The target is a bacterial thioredoxin domain-containing protein.

Target sequence: MIDFSKNDNLNKIISDNDIAIIQYGSATCMPCHSIKNRITTWQEDHKDIPTYYISLEENMEIAAQRGILSAPTVEVYIEGRLSIQKSGYFSLDEILDKISAVSEQIK

Starting nanobody, numbered sequentially along its chain: QGQLVESGGGLVQPGGSLRLSCADAGDGFRDNAMAWYRQAPGKERELVARIIYDGITHYADFVKGRFTISRDNAKSTLYLQMNSLKPEDTAMYYCARIVITPSLIVKKYWGQGTRVTVSA

Modelled complex:
Amino acid sequence: MIDFSKNDNLNKIISDNDIAIIQYGSATCMPCHSIKNRITTWQEDHKDIPTYYISLEENMEIAAQRGILSAPTVEVYIEGRLSIQKSGYFSLDEILDKISAVSEQIK
Amino acid sequence: QGQLVESGGGLVQPGGSLRLSCADAGDGFRDNAMAWYRQAPGKERELVARIIYDGITHYADFVKGRFTISRDNAKSTLYLQMNSLKPEDTAMYYCARIVITPSLIVKKYWGQGTRVTVSA
């Protein structure tokens, strides 16, 4: 999982990839580290799917523009469209299982 | 629903070129991903190229820059420009409309195919 930086372009990441997973987190977000690690482990078998971690403290303008109000937030973009957005309490396994299935079927 | 009709296949020598076309009479051509697949005898159907509704493209590794997928939304037509053709490109080529539903179910709608033969 890649830590999003000032040199990255979120719109390009979304538009250049069939599927992209974006996690928003903060230093004070207790579950954010666990979610980040689980996505990182999952990506070992899905290397064609970019995964980015966006720090809310370091990217407040992006968070405001995208309407991100809390951490953790996980977004999945498919074919450039926001297809999943979950915040707070959610099943990460359900999200990742759906994305695995879509990824296999579009190949 | 809509019918996909491929054309432009034929016999060509190695190193030659062909342009495949796929007319899509169905609703939603502009809003869906379109793709070319191919199937050689005794092999499974495989993705060649995909283009999504905003024009972003994906190519299989074996293409290696030789093929170009494009779409004309005004004519509801998908194209595959095939250059530097090799004998291993010999296959039936299928146009597909790929629909991903809001519940994330993937549906593929197929044409009848057009045959490409690359032979000396």
């Amino acid at each position: 999982m890649i830590d999003f930086s000032k040199n990255d372009n979120l719109n390009k990441i979304i538009s250049d990839n069939d599927i992209a997973i974006i996690q928003y987190g903060s230093a004070t977000c207790m579950p954010c580290h666990s979610i980040k690690n689980r996505i990182t482990t999952w990506q070992e078998d899905h290397k064609d799917i970019p995964t980015y971690y966006i720090s809310l403290e370091e990217n407040m303008e992006i968070a405001a523009q995208r309407g991100i109000l809390s951490a953790p937030t996980v977004e999945v973009y498919i074919e450039g469209r926001l297809s999943i957005q979950k915040s707070g309490y959610f099943s990460l396994d359900e999200i990742l299982d759906k994305i695995s299935a879509v990824s296999e079927q579009i190949k | 629903q809509g019918q996909l009709v491929e054309s432009g296949g034929g016999l060509v020598q190695p190193g030659g070129s062909l342009r495949l076309s796929c007319a899509d009479a169905g609703d939603g051509f502009r809003d869906n991903a379109m793709a070319w697949y191919r199937q050689a005898p005794g092999k499974e159907r495989e993705l060649v190229a995909r283009i999504i509704y905003d024009g972003i493209t994906h190519y299989a590794d074996f293409v290696k820059g030789r093929f170009t997928i494009s779409r004309d939304n005004a004519k509801s037509t998908l194209y595959l420009q095939m250059n530097s053709l090799k004998p291993e490109d010999t296959a039936m080529y299928y146009c597909a409309r790929i629909v991903i539903t809001p519940s994330l179910i993937v549906k593929k709608y197929w044409g009848q195919g057009t045959r490409v033969t690359v032979s000396a």

All structures here, and all judgments of whether a change helps or harms binding, are computed rather than measured.

The first round makes the substitution I100V in the binder's CDR3, where I100 lightly brushes target residues I78, E79, V102 and I106. Compared with the starting design, the binder carrying I100V shows a loss of predicted affinity. It cannot be placed reliably on the target. Valine is one carbon smaller and may fill this mostly nonpolar patch less well, so I100 stays.

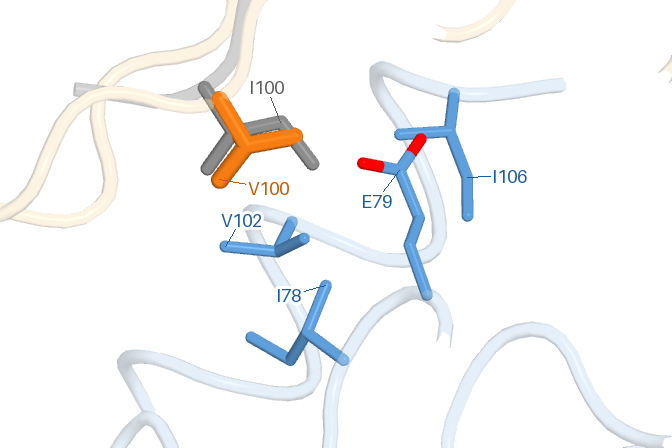
I100V beside target I78, E79, V102 and I106, with the old side chain in gray, the new one in orange and the target's residues in blue. These views use one predicted model apiece and draw its polar contacts as dashes; the text goes by what most predictions agree on, which may be fewer bonds.

Round two tries Y53R in CDR2. The tyrosine rests against target E79 and R81, hydrogen bonding to R81 and to the backbone of E79. Taken on its own, Y53R is predicted to favor binding, and it is carried forward. The arginine lies near the like charge of target R81, while binder Y37 gains contact with target K107. These contacts do not readily explain the improvement.

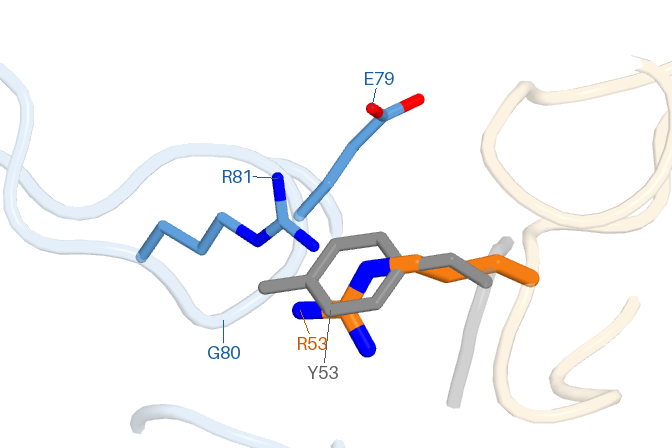
Y53R beside target E79, G80 and R81.

Round three combines I52D and R53N in CDR2 with L104G in CDR3. Binder I52 touches target E79, R53 lies near target R81, and L104 covers target I78 and I84. The predicted interface is far worse than that of the best design so far, and no dependable binding geometry emerges. Glycine removes a hydrophobic side chain and aspartate may repel target E79, but their effects cannot be separated.

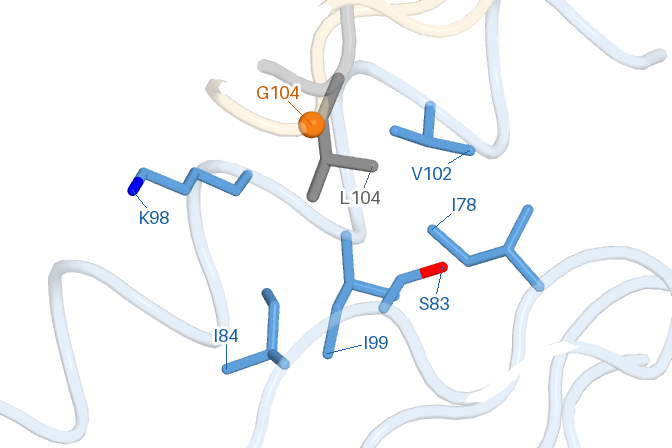
L104G with target I78, I84, K98 and their neighbors.

Round four tests I100L, at a CDR3 isoleucine that now leans on target I106. Compared with the best design so far, this binder shows a large loss of predicted affinity. Its placement on the target is uncertain. Leucine has the same size as isoleucine but branches farther from the backbone, which suggests that shape matters here as well as hydrophobicity.

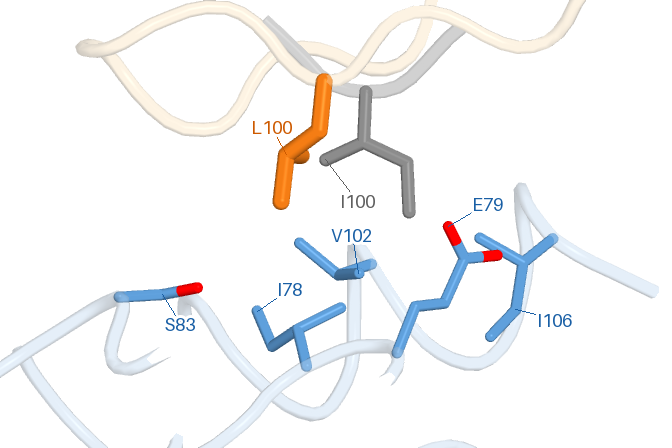
I100L among target I78, E79, S83, V102 and I106.

Round five makes I98F, replacing a CDR3 residue that only grazes target I106. By itself, I98F is predicted to disfavor binding strongly. No reliable arrangement of the complex results. A residue with so little target contact may still support its own loop, and an aromatic ring could disturb that support.

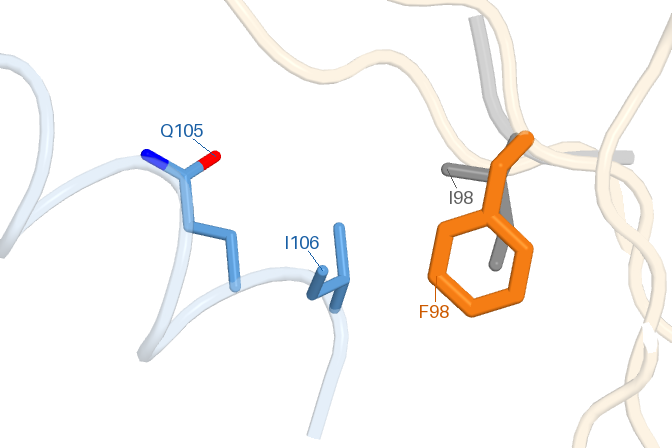
I98F near target Q105 and I106.

Round six brings I52S, D54T and H58N into CDR2. Binder I52 lies against target E79, D54 has no lasting contact, and H58 touches and hydrogen bonds to target D18. The predicted interface is better than that of the best design so far, and all three substitutions are kept.

S52 still meets target E79, T54 brushes target S15 and E79, and N58 has no steady partner in this model. Binder R53 now touches target E79 and bonds to its backbone, while binder I56 reaches target N17. Removing an aspartate near an acidic surface may help, as may a smaller residue at position 52, but no single substitution can claim the gain.

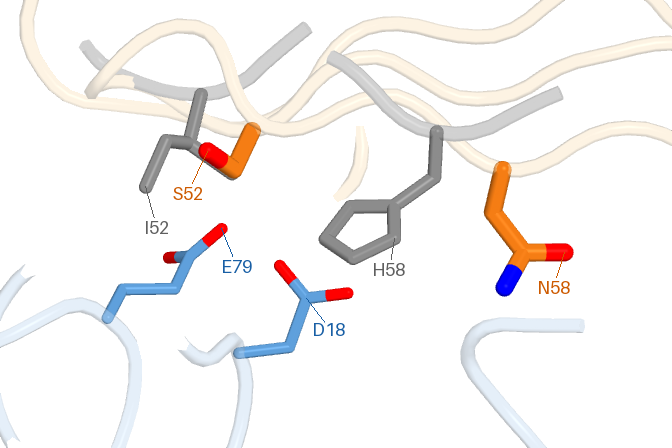
I52S and H58N with target D18 and E79.

Round seven combines A33V in CDR1, R53S in CDR2 and I105V in CDR3. Binder A33 grazes target E79, R53 holds the backbone of that glutamate and lies along target R81, and I105 has no regular partner. Together, the substitutions are predicted to disfavor binding. V33 presses on target E79, but S53 hardly reaches it and loses the hydrogen bond. Serine may be too short to replace arginine here.

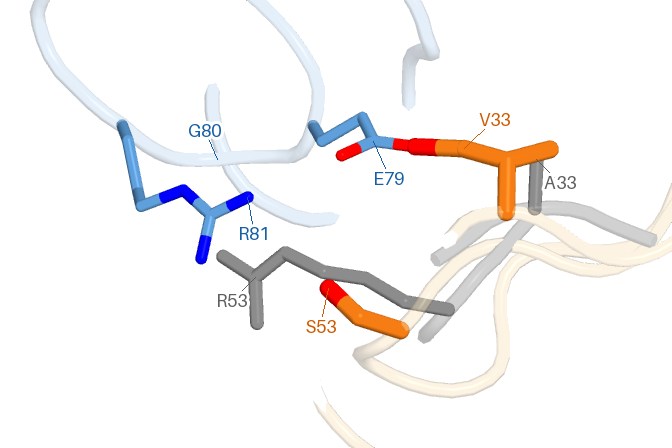
R53S and A33V with target E79, G80 and R81.

Round eight tries R53Y along with I98K and S103Q in CDR3. Binder R53 contacts target E79 and R81, I98 skims target I106, and S103 makes no stable contact. Relative to the best design so far, the variant shows a large drop in predicted affinity.

Y53 bonds to the backbone of target G80, and K98 forms a salt bridge with target E79. Other contacts appear too, but binder L47, I100 and V106 lose their packing against target K107, I106 and V102, respectively. The new polar interactions probably fail to repay that loss.

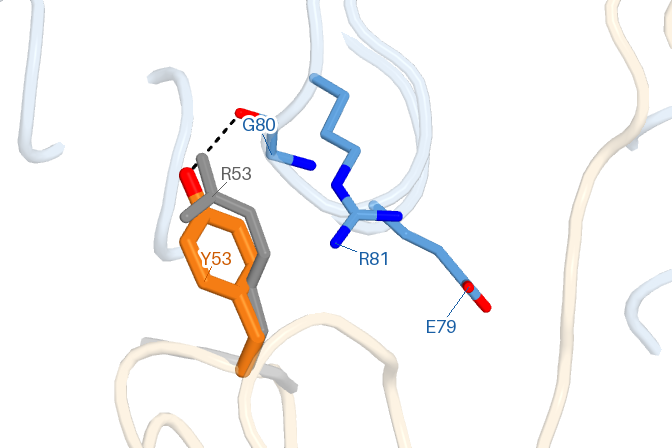
R53Y with target E79, G80 and R81, the old binder laid onto the new pose.

Round nine makes one substitution in each CDR: G28S, I56R and P102S. Of the old residues, only I56 steadily touches the target, at D16, N17 and D18. The modelled interface is worse than that of the best design so far. R56 gains a salt bridge to target D18 and a hydrogen bond to the backbone of target D16, so the contacts do not explain the decline. Replacing glycine or proline could also alter loop conformation.

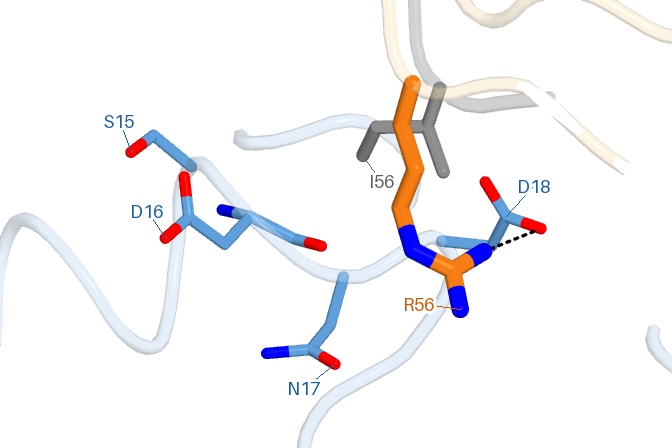
I56R beside target S15, D16, N17 and D18.

Round ten tests I56V, at the same isoleucine lying across target D16, N17 and D18. On its own, I56V is predicted to favor binding, and it is carried forward. Valine keeps the contacts with target D16 and N17 and adds none. A compact side chain may simply sit more easily against this polar stretch.

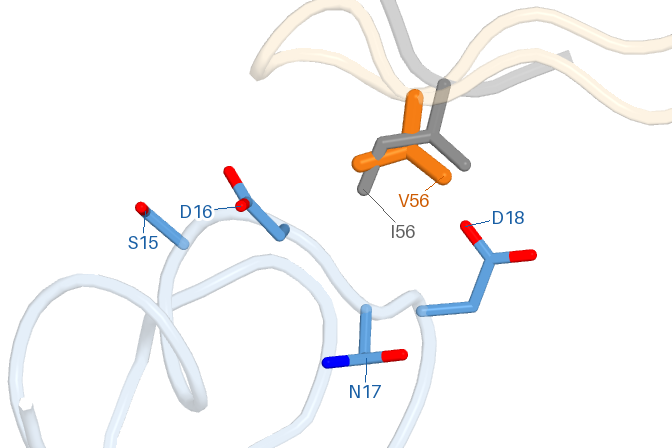
I56V beside target S15, D16, N17 and D18.

Round eleven makes R50Q in CDR2. The arginine forms a salt bridge with target D18, and it both touches target I106 and bonds to its backbone. The predicted interface is far poorer than that of the best design so far.

The binder shifts, and Q50 bonds to the backbone of target Q105 and K107. Binder S52 and R53 trade contacts with target E79 for bonds to target D18 and S15. R50 probably fixes the binder's orientation by linking two separate parts of the target, which the shorter, neutral glutamine cannot do.

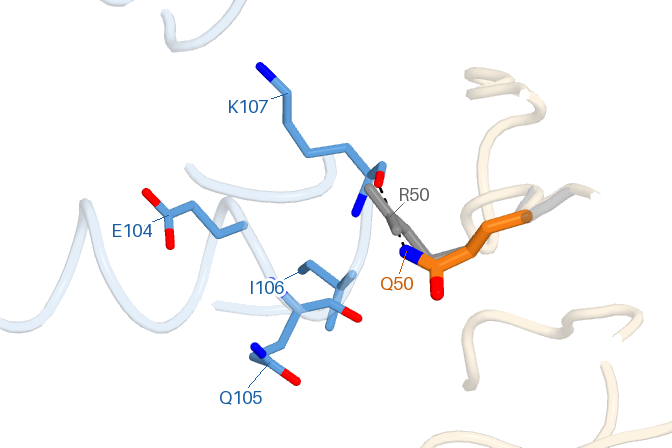
R50Q with target E104, Q105, I106 and K107, the old binder laid onto the new pose.

Round twelve tries I100Y, where the CDR3 isoleucine sits against target I106. Compared with the best design so far, the binder carrying I100Y loses predicted affinity. The ring spreads over target I78, E79, V102 and I106, but binder S52 loses its packing with target E79, as does V56 with target N17. The bulkier residue seems to gain its contacts at the expense of CDR2.

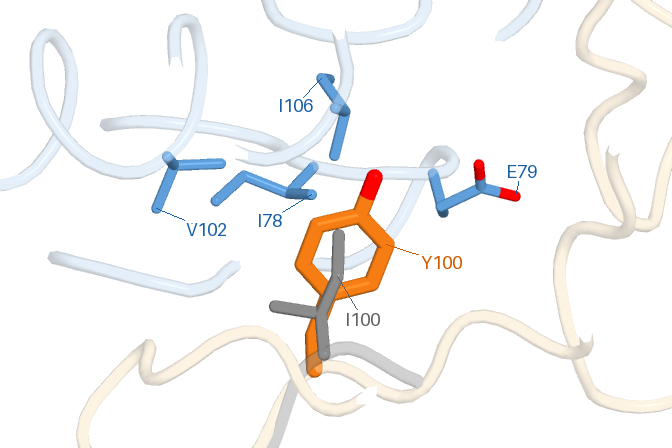
I100Y among target I78, E79, V102 and I106.

Round thirteen makes L104F, at the CDR3 leucine nestled against target I78, I84 and K98. Taken alone, L104F is expected to disfavor binding. Phenylalanine keeps those partners and adds target S83 and V102, so lost contacts are not the explanation. The rigid ring may fit between the target's strands and helix less comfortably than leucine does.

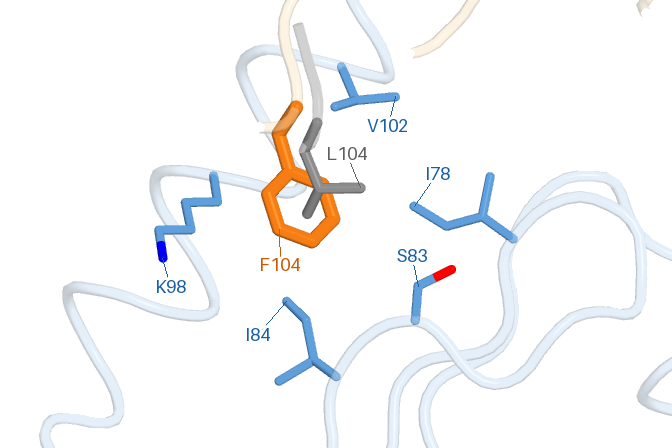
L104F among target I78, S83, I84, K98 and V102.

Round fourteen tests I98L, at the CDR3 residue that just reaches target I106. The computed interface is worse than that of the best design so far. Leucine makes the same faint contact, but binder I100 no longer packs against target I106. This fits the idea that I98 helps position the rest of CDR3.

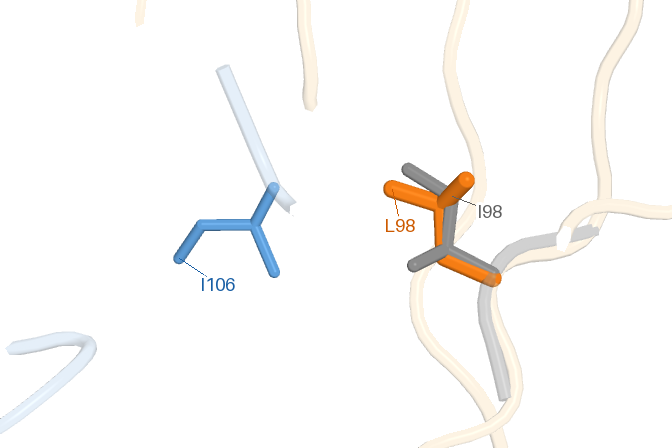
I98L near target I106.

Round fifteen makes T57I in CDR2, where the threonine has no persistent contact with the target. Compared with the best design so far, this binder shows a gain in predicted affinity, and T57I is kept. Isoleucine has no steady target partner either, so the contacts offer no explanation. It might stabilize the segment that carries binder V56 and N58.

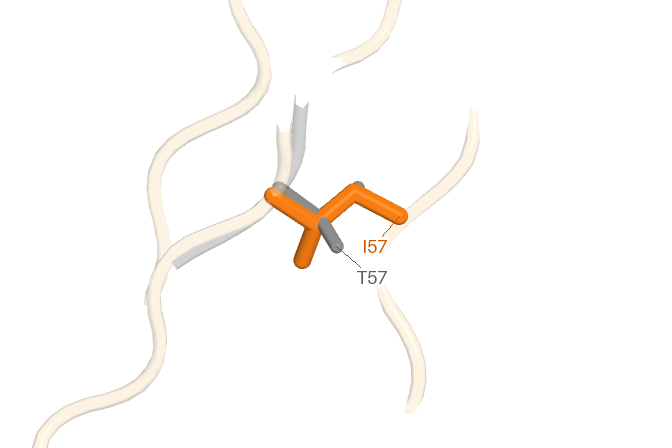
T57I, with no target residue close enough to be drawn.

Round sixteen combines S52T, V56R and P102S. Binder S52 lightly touches target D18 and E79, V56 lies across target D16, N17 and D18, and P102 has no stable partner. As a group, the substitutions are predicted to disfavor binding.

T52 settles against target E79, and R56 again bonds to target D18 and the D16 backbone. However, binder R53 loses its packing with target E79, and T54 loses the hydrogen bond it now makes to the backbone of target S15. The larger side chains may be nudging CDR2 out of place.

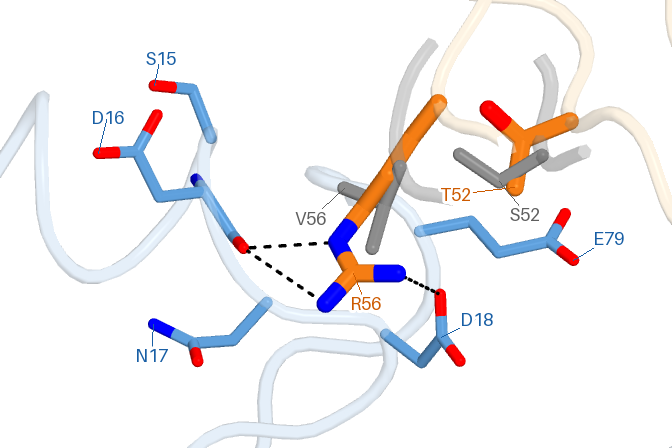
V56R and S52T with target S15, D16, N17, D18 and E79.

Round seventeen joins R30S and A33S in CDR1 with V56R. Binder R30 has no lasting contact, A33 grazes target E79, and V56 rests on target D16 through D18. The predicted interface falls short of that of the best design so far. S33 hydrogen bonds to target E79 and R56 pairs with target D18, but the bond from binder T54 to target S15 disappears again. That recurrence casts suspicion on V56R without isolating it.

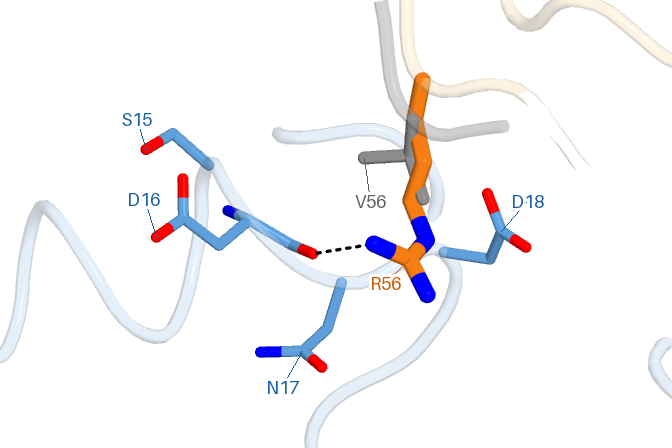
V56R beside target S15, D16, N17 and D18.

Round eighteen tests V56R alone, replacing the valine that lies on target D16, N17 and D18. Against the best design so far, this binder shows a loss of predicted affinity. The salt bridge to target D18 and the bond to the target D16 backbone both form, while binder T54 lets go of target S15. Arginine alone is therefore enough to cause a decline, perhaps because it crowds the loop and an exposed salt bridge gives little in return.

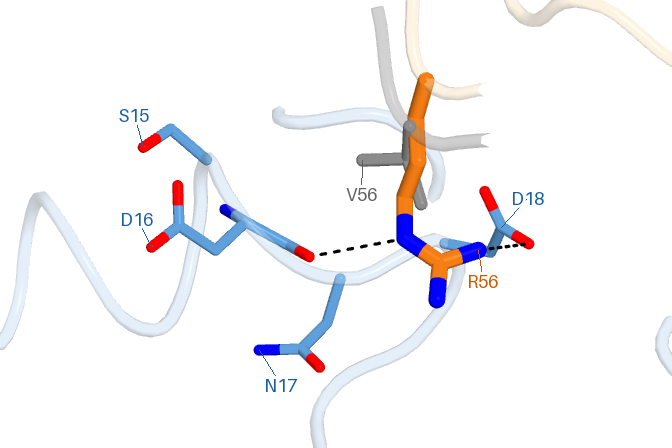
V56R with target residues S15 through D18.

Round nineteen combines R53H and T54H in CDR2 with V106K in CDR3. Binder R53 contacts target E79 and R81, T54 bonds to the backbone of target S15, and V106 sits against target V102, Q105 and I106. Taken together, the substitutions are predicted to disfavor binding strongly, and the complex has no trustworthy geometry. Lysine would put a charge against a largely nonpolar helix face, though either histidine could also contribute.

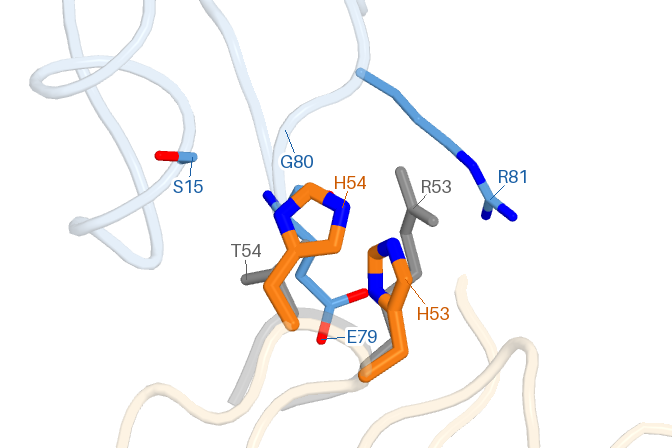
R53H and T54H with target S15, E79, G80 and R81, the variant laid onto the earlier design's pose.

The best design overall is the one from round fifteen, carrying I52S, Y53R, D54T, I56V, T57I and H58N, all in CDR2. It is predicted to bind far better than the starting nanobody, and its interface is modelled with confidence.

Final sequence: QGQLVESGGGLVQPGGSLRLSCADAGDGFRDNAMAWYRQAPGKERELVARISRTGVINYADFVKGRFTISRDNAKSTLYLQMNSLKPEDTAMYYCARIVITPSLIVKKYWGQGTRVTVSA

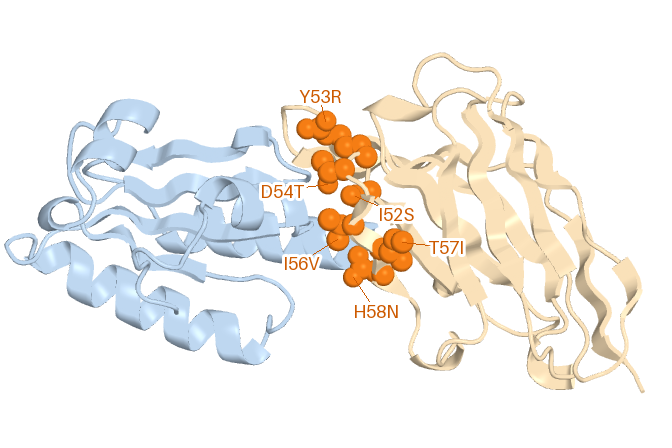
The final complex, with the target in pale blue, the binder in pale orange and the side chains that differ from the start as orange spheres.

The predictions favor a binder that meets the target's nonpolar patch with aliphatic CDR3 side chains of the right shape: I100 on target I106, L104 on target I78, I84 and K98, and V106 on target V102, Q105 and I106. Isoleucine is also preferred at binder position 98, probably as a support. At the edge, binder K108 bonds to the backbone of target Q105, and framework L47 rests on target K107.

In CDR2, the predictions favor arginine at position 50, linking target D18 to the backbone of target I106, and arginine at 53, lying along target E79 and R81. Compact residues suit the positions around them: serine at 52, threonine at 54 bonding to the backbone of target S15, valine at 56 on target D16 through D18, and asparagine at 58, which bonds to target D18 in the final model. S52, T54 and N58 were gained only as a group. Isoleucine at 57 is favored despite having no steady target contact.

The predictions argue against replacing binder R50 with glutamine, placing arginine at 56, putting aromatic rings at 98, 100 or 104, and making even conservative swaps at 98 or 100. On this target, a new salt bridge or a broader contact tends not to improve predicted binding when it displaces interactions already in place.